# Side-chain requirements of a minibinder against a DUF1488 protein

The surface covered by the binder comprised several strands and adjoining loops of a DUF1488 domain-containing protein from Pseudomonadota. The binder was a helical miniprotein of 94 residues. All structures were computed, and every verdict on binding came from a prediction of interface quality rather than a measurement.

Target sequence: MSLASTSPPITAQAAQADSIGYLALTFVGKRLPLQVLRSAAGYYIGTFDDHDGPCSRESFEYFPSRDAAAKALATGAWTQRSHP

Starting binder: MEESLEEVAERLIELIREGERRLESLPPEKRKKLEGAILDAIWLLYIVLGPAALELNAEEIKRIIEESGMSEEEKRQYRRAFRRRIERLEAILA

In the starting model, binder helix 2 lay across target Pro54, Cys55 and Ser56, helix 3 met target Ala40, and helix 4 ran from target Arg38 to His51 and Asp52. Each mutant was made from, and compared with, the running best, initially the starting design.

## 1. A81Q

Binder Ala81, in helix 4, made only glancing contact with target Asp52, Gly53 and Pro54. Its replacement by glutamine was predicted to be strongly deleterious and was discarded. The mutant could not be placed reliably on the target, perhaps because a polar amide was poorly accommodated beside the proline ring.

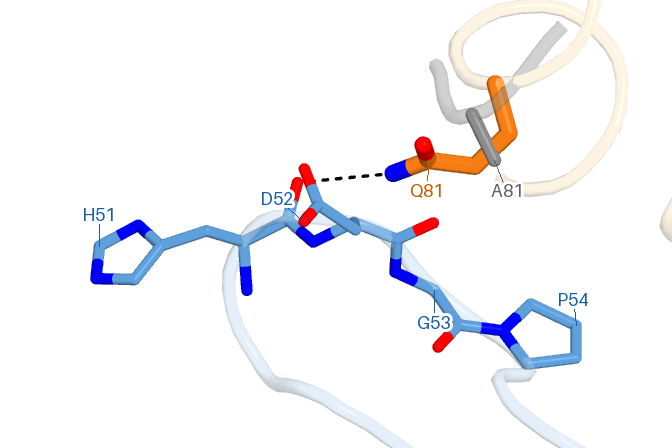
A81Q near target His51, Asp52, Gly53 and Pro54, with the old side chain gray, the new one orange and target residues blue. Dashes in these pictures mark polar contacts in a single prediction; only those that persist from model to model count as bonds in the text.

## 2. G69D/Y78Q

Binder Gly69, in a loop, hydrogen-bonded through its backbone to target Arg38, while Tyr78 in helix 4 bonded to that arginine's backbone and rested on target Pro54. The mutant ranked worse and was dropped. Both new residues merely grazed Arg38. Loss of the tyrosine's ring and hydroxyl was a plausible cause, although neither substitution was tested alone.

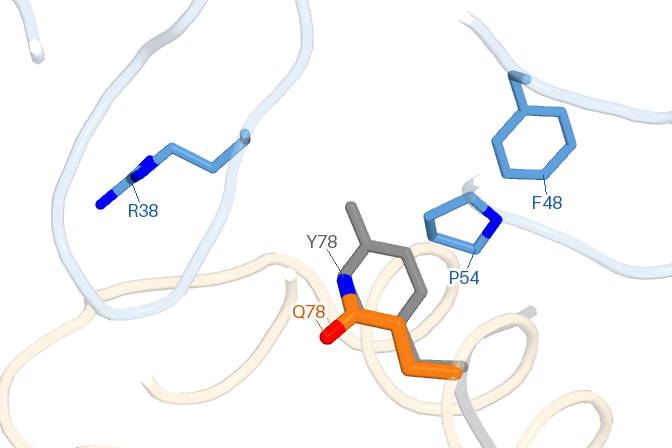
Y78Q with target Arg38, Phe48 and Pro54.

## 3. W43Q/R84K

Binder Trp43 (helix 2) lay against target Phe27, Val28, Ser56 and Pro84 and bonded to the Cys55 backbone; binder Arg84 (helix 4) touched and hydrogen-bonded to target His51. The pair was predicted to improve binding and was carried forward. Gln43 only brushed Pro84, while Lys84 stayed against His51 and bonded to its backbone. These sparser contacts did not explain the gain.

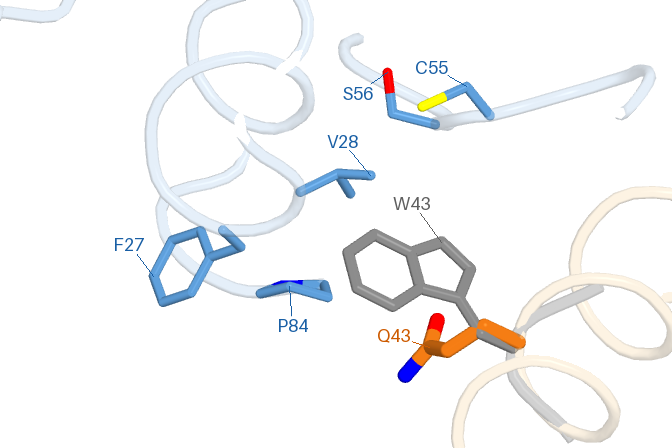
W43Q with target Phe27, Val28, Cys55, Ser56 and Pro84.

## 4. I47Q/S71Y

Binder Ile47, in helix 2, sat against target Tyr44, Pro54 and Ser56, whereas loop residue Ser71 scarcely reached target Arg38. This mutant ranked far worse and was rejected. No dependable binding mode emerged. Placing an amide at a largely nonpolar contact was the likelier cause, but the added tyrosine may have contributed.

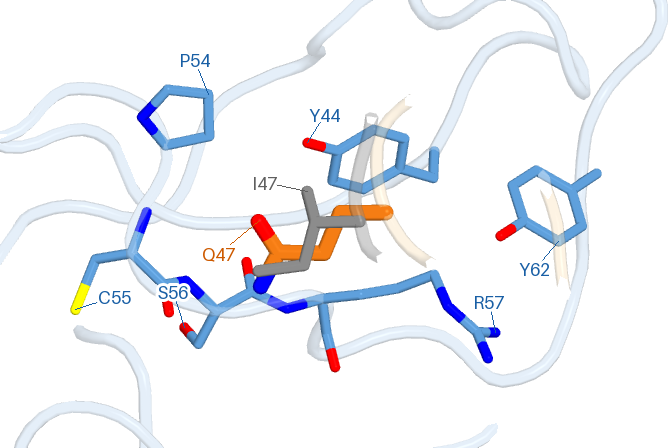
I47Q with target Tyr44, Pro54, Ser56 and their neighbours.

## 5. V48F

Binder Val48, in helix 2, shared a main-chain hydrogen bond with target Ala40. Phenylalanine was predicted to be beneficial and entered the running best. It covered target Ser39 and Ala40, and its backbone bonded to Ser39, Ala40 and Ala41. New backbone bonds also linked binder Tyr46 to target Tyr62, and binder Ile47 to Ser39 and Tyr62, suggesting that the larger side chain seated the helix more snugly.

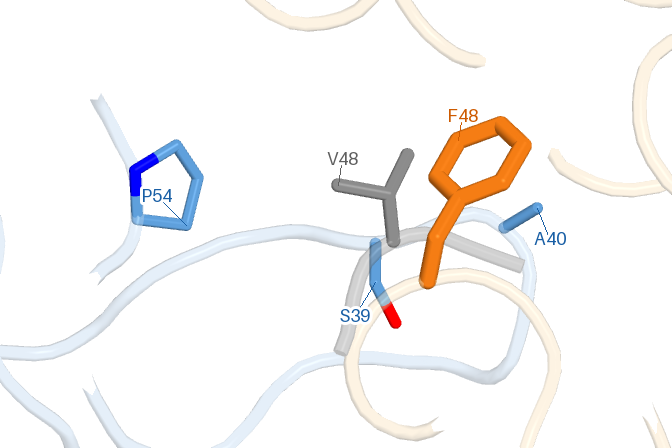
V48F with target Ser39, Ala40 and Pro54.

## 6. Y46D/A81W

Binder Tyr46 (helix 2) bonded through its backbone to target Tyr62, and binder Ala81 lay just within reach of target Asp52 and Pro54. The mutant ranked better and became the running best. Asp46 kept the backbone bond, while Trp81 spread over target Phe48, Gly53 and Pro54. Burial of the indole may have outweighed lost contacts with target Arg38 and Arg66, although its effect was not isolated.

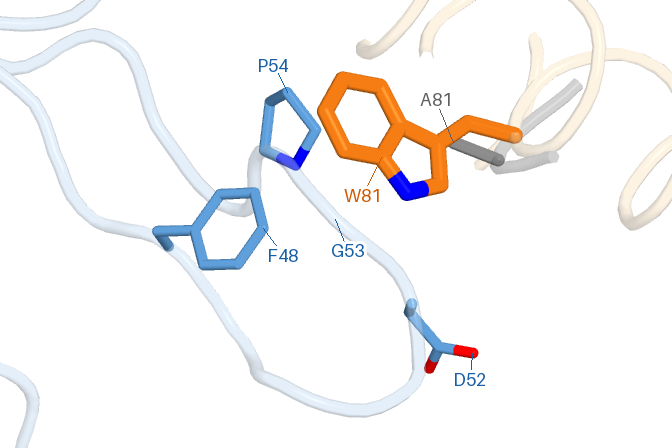
A81W with target Phe48, Asp52, Gly53 and Pro54.

## 7. F48S/K84Y

Binder Phe48 covered target Ser39 and Ala40, and binder Lys84 bonded to the backbone of target His51. The substitutions were predicted to impair binding and were not kept. Ser48 retained main-chain bonds to target Ala40 and Ala41 but lost the packing, and Tyr84 engaged target Asp52, which lost its salt bridge to binder Arg88. Removal of the phenyl ring probably mattered, given mutant 5.

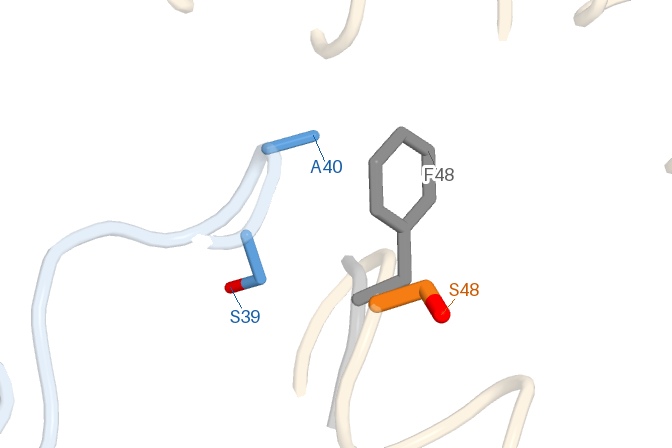
F48S with target Ser39 and Ala40.

## 8. M70K/K84W

Binder Met70, in a loop, rested on target Ser39 and Ala40, while Lys84 held its bond to target His51. Predicted to be severely deleterious, the pair was discarded. The binder shifted, and helix 2 lost backbone bonds to target Ser39 and Tyr62, although some new contacts formed. Lys70 lay near the similarly charged target Arg38, and Trp84 leaned on target Asp52. Repulsion, added bulk or both could have displaced the binder.

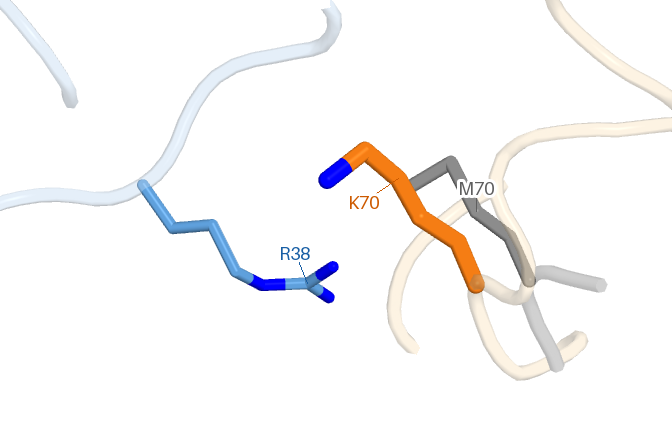
M70K beside target Arg38, with the old binder laid onto the new pose.

## 9. G50S/I65V

Binder Gly50, in the loop after helix 2, skimmed target Ala41 and Tyr62, and Ile65 in helix 3 lightly touched target Ala40. The mutant ranked worse, leaving the running best unchanged. Val65 kept its marginal contact, Ser50 had no lasting one, and binder Phe48 lost its bond to target Ser39. The loop may have needed the small size or flexibility of glycine.

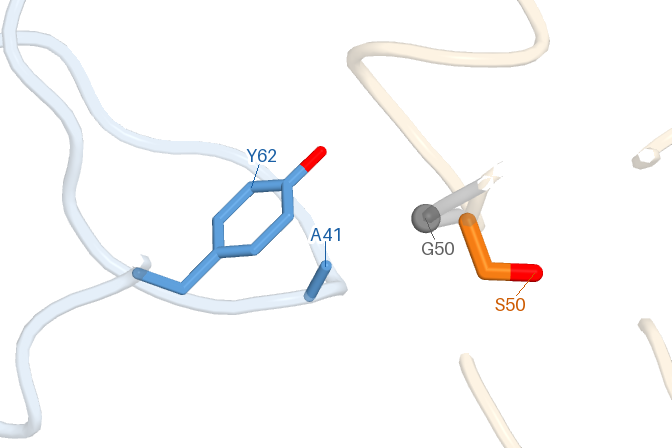
G50S with target Ala41 and Tyr62.

## 10. R22K/E35D

Neither binder Arg22 (helix 1) nor Glu35 (helix 2) touched the target consistently. The changes were predicted to be neutral and were not adopted. The new residues also stayed off the interface, and conserving both charges probably left the fold undisturbed.

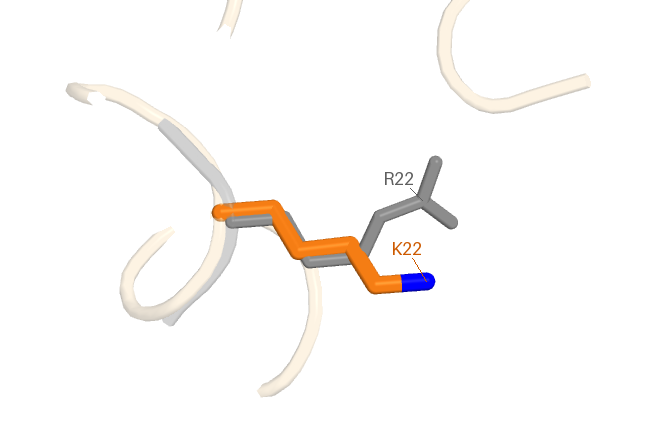
R22K, with no target residue close enough to be drawn.

## 11. I64S/R88F

Binder Ile64 (helix 3) abutted target Ala40, and Arg88 (helix 4) formed a salt bridge with target Asp52. The mutant ranked about level with the running best, which was retained. Ser64 hardly reached Ala40 and Phe88 made no stable contact, suggesting that neither original interaction was essential.

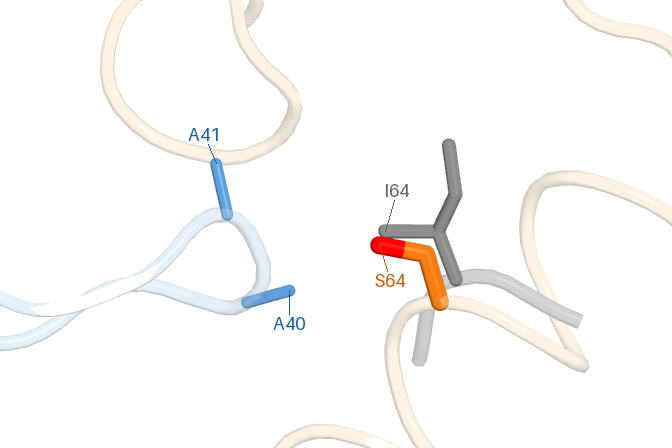
I64S with target Ala40 and Ala41.

## 12. G50V

Binder Gly50, at the fringe of target Ala41 and Tyr62, was here replaced alone. Valine was predicted to impair binding and was rejected. It only grazed Tyr62, and backbone bonds were lost from binder Asp46 and Ile47 to Tyr62 and from binder Phe48 to target Ser39. As with serine, a side chain here appeared to disturb the end of helix 2.

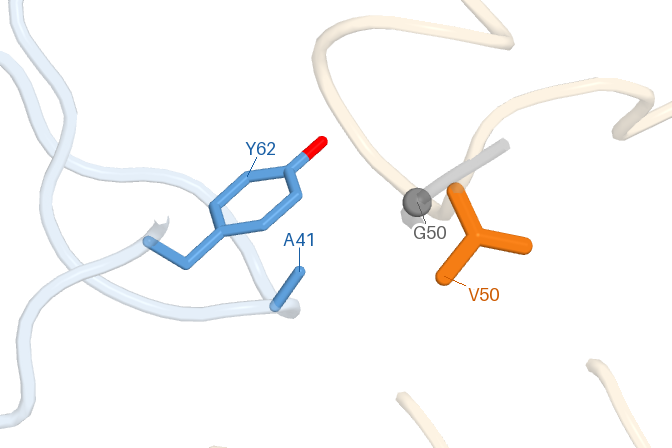
G50V with target Ala41 and Tyr62.

## 13. I47M

Binder Ile47 fitted against target Tyr44, Pro54 and Ser56, with backbone bonds to target Ser39 and Tyr62. Methionine ranked worse, so isoleucine stayed. Met47 kept all these contacts and added target Cys55 and Arg57, so contacts alone did not account for the result. The less flexible, branched isoleucine may simply have matched the site better.

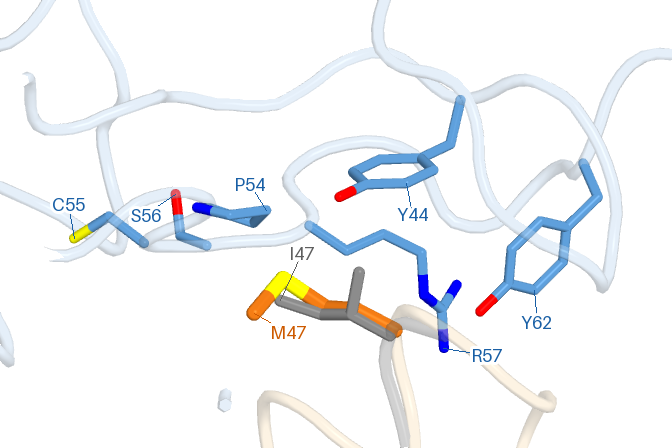
I47M with target Tyr44, Pro54, Cys55, Ser56, Arg57 and Tyr62.

## 14. Q43L/W81G

Binder Gln43 made faint contact with target Cys55 and Pro84, while Trp81 covered target Phe48, Gly53 and Pro54. The pair was predicted to impair binding greatly and was dropped. Leu43 settled against Pro84, but Gly81 only brushed target Asp52. Loss of the indole, together with glycine's low helix propensity, offered the likeliest explanation, although an effect of the leucine was not excluded.

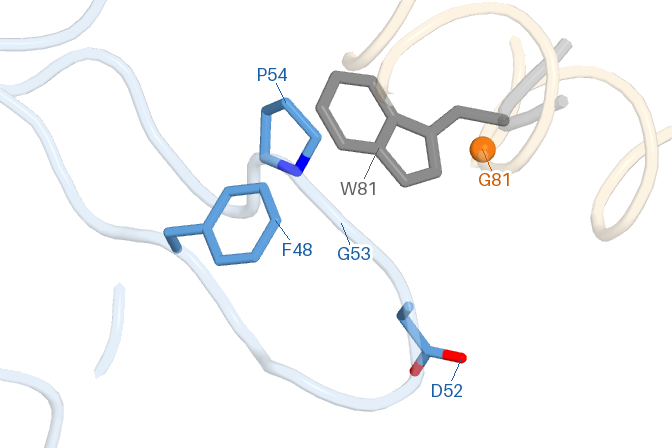
W81G with target Phe48, Asp52, Gly53 and Pro54.

## 15. P51I

Binder Pro51, a loop residue, lay at the edge of target Arg57 and Tyr62. Isoleucine was predicted to be neutral and was not retained. It made no persistent contact. Nearby, binder Ile47 exchanged target Pro54 for Arg57 and helix 2 lost some backbone bonds, a rearrangement that was apparently tolerated.

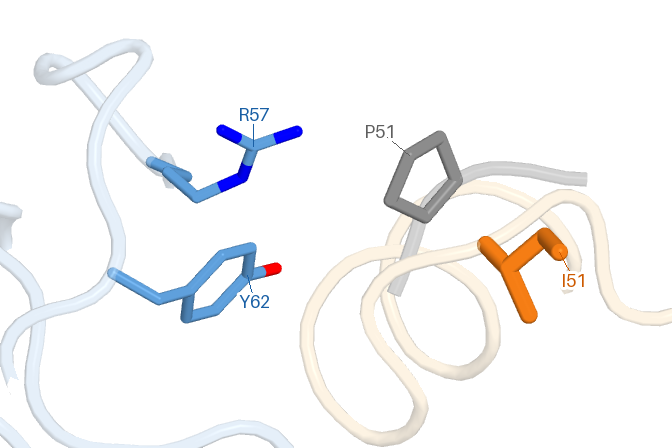
P51I with target Arg57 and Tyr62.

## 16. P51N/E74D

Binder Pro51 bordered target Arg57 and Tyr62, and Glu74 (helix 4) both lay against target Arg38 and paired with its charge. The ranking was essentially unchanged, and the running best stood. Asn51 had no steady partner, and neighbouring contacts rearranged again. Asp74 gave up the packing but preserved the salt bridge, which may have been sufficient.

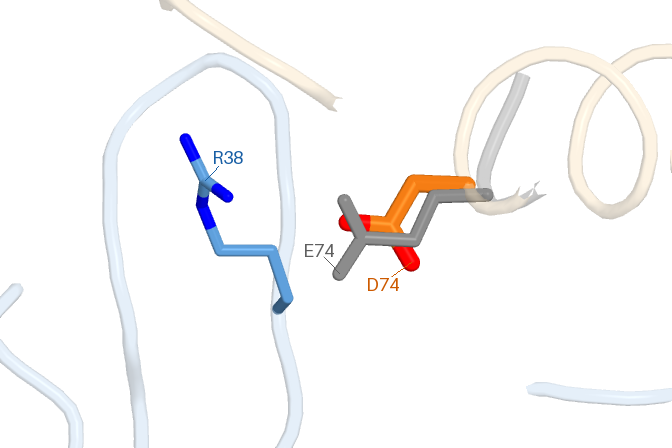
E74D with target Arg38.

## 17. K84T

Binder Lys84 hydrogen-bonded to the backbone of target His51. Threonine was predicted to leave binding much the same and was not carried forward. It formed no regular contact, implying that the bond was dispensable and that its loss alone did not explain mutants 7 and 8.

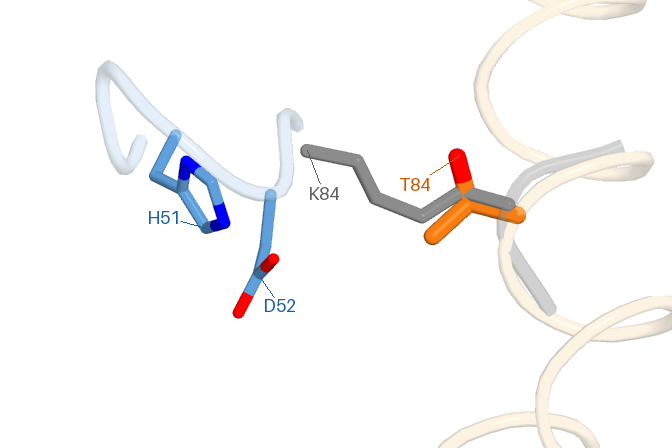
K84T with target His51 and Asp52.

## 18. M70G

Binder Met70 lay over target Ser39 and Ala40. Glycine was predicted to be deleterious and was discarded. Only a faint contact with target Arg38 remained, suggesting that the methionine's packing was useful in itself, apart from any repulsion introduced by lysine in mutant 8.

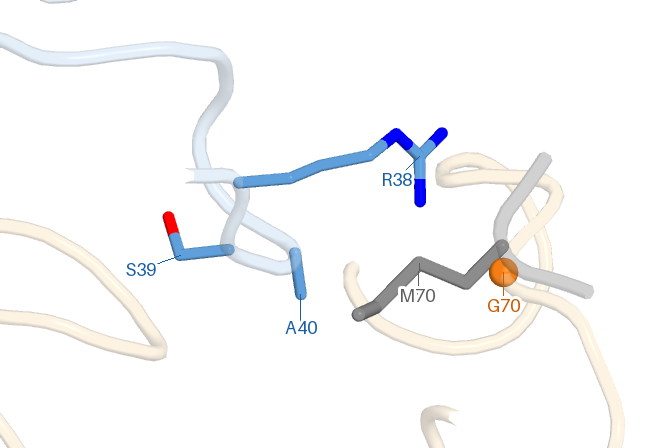
M70G with target Arg38, Ser39 and Ala40.

## The resulting design and the target's preferences

The best design overall was mutant 6, carrying W43Q/Y46D/V48F/A81W/R84K. It ranked far better than the start, and its interface was predicted with confidence.

Final binder: MEESLEEVAERLIELIREGERRLESLPPEKRKKLEGAILDAIQLLDIFLGPAALELNAEEIKRIIEESGMSEEEKRQYRRWFRKRIERLEAILA

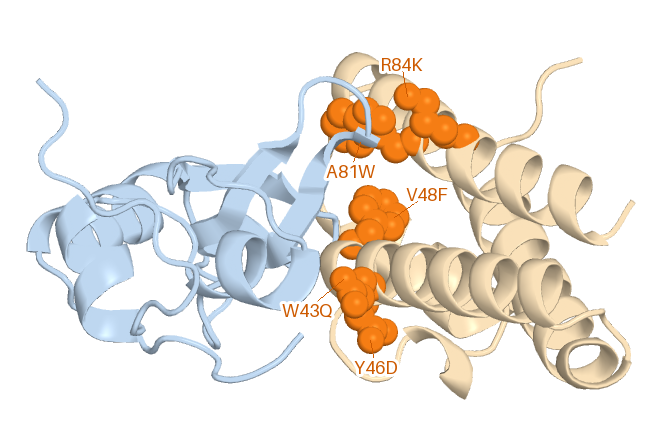
The final complex, with the target pale blue, the binder pale orange and side chains that differ from the start as orange spheres.

The predictions favored nonpolar packing on neighbouring patches of the target. These were served by a branched isoleucine at binder position 47 against target Tyr44, Pro54 and Ser56, by phenylalanine at 48 and methionine at 70 over target Ser39 and Ala40, and probably by tryptophan at 81 over target Phe48, Gly53 and Pro54. Paired substitutions also supported keeping binder Tyr78 and allowed either acidic residue at 74, opposite target Arg38. Binder positions 22, 35, 51, 64, 84 and 88 tolerated at least some change, and position 43 did not need tryptophan.

The predictions disfavored a side chain at binder position 50, methionine at 47, and mutants that put polar residues or glycine at the packing positions, including a positive charge beside target Arg38. Overall, they favored well-fitted hydrophobic side chains around target Ala40 and Pro54 over simply making more contacts.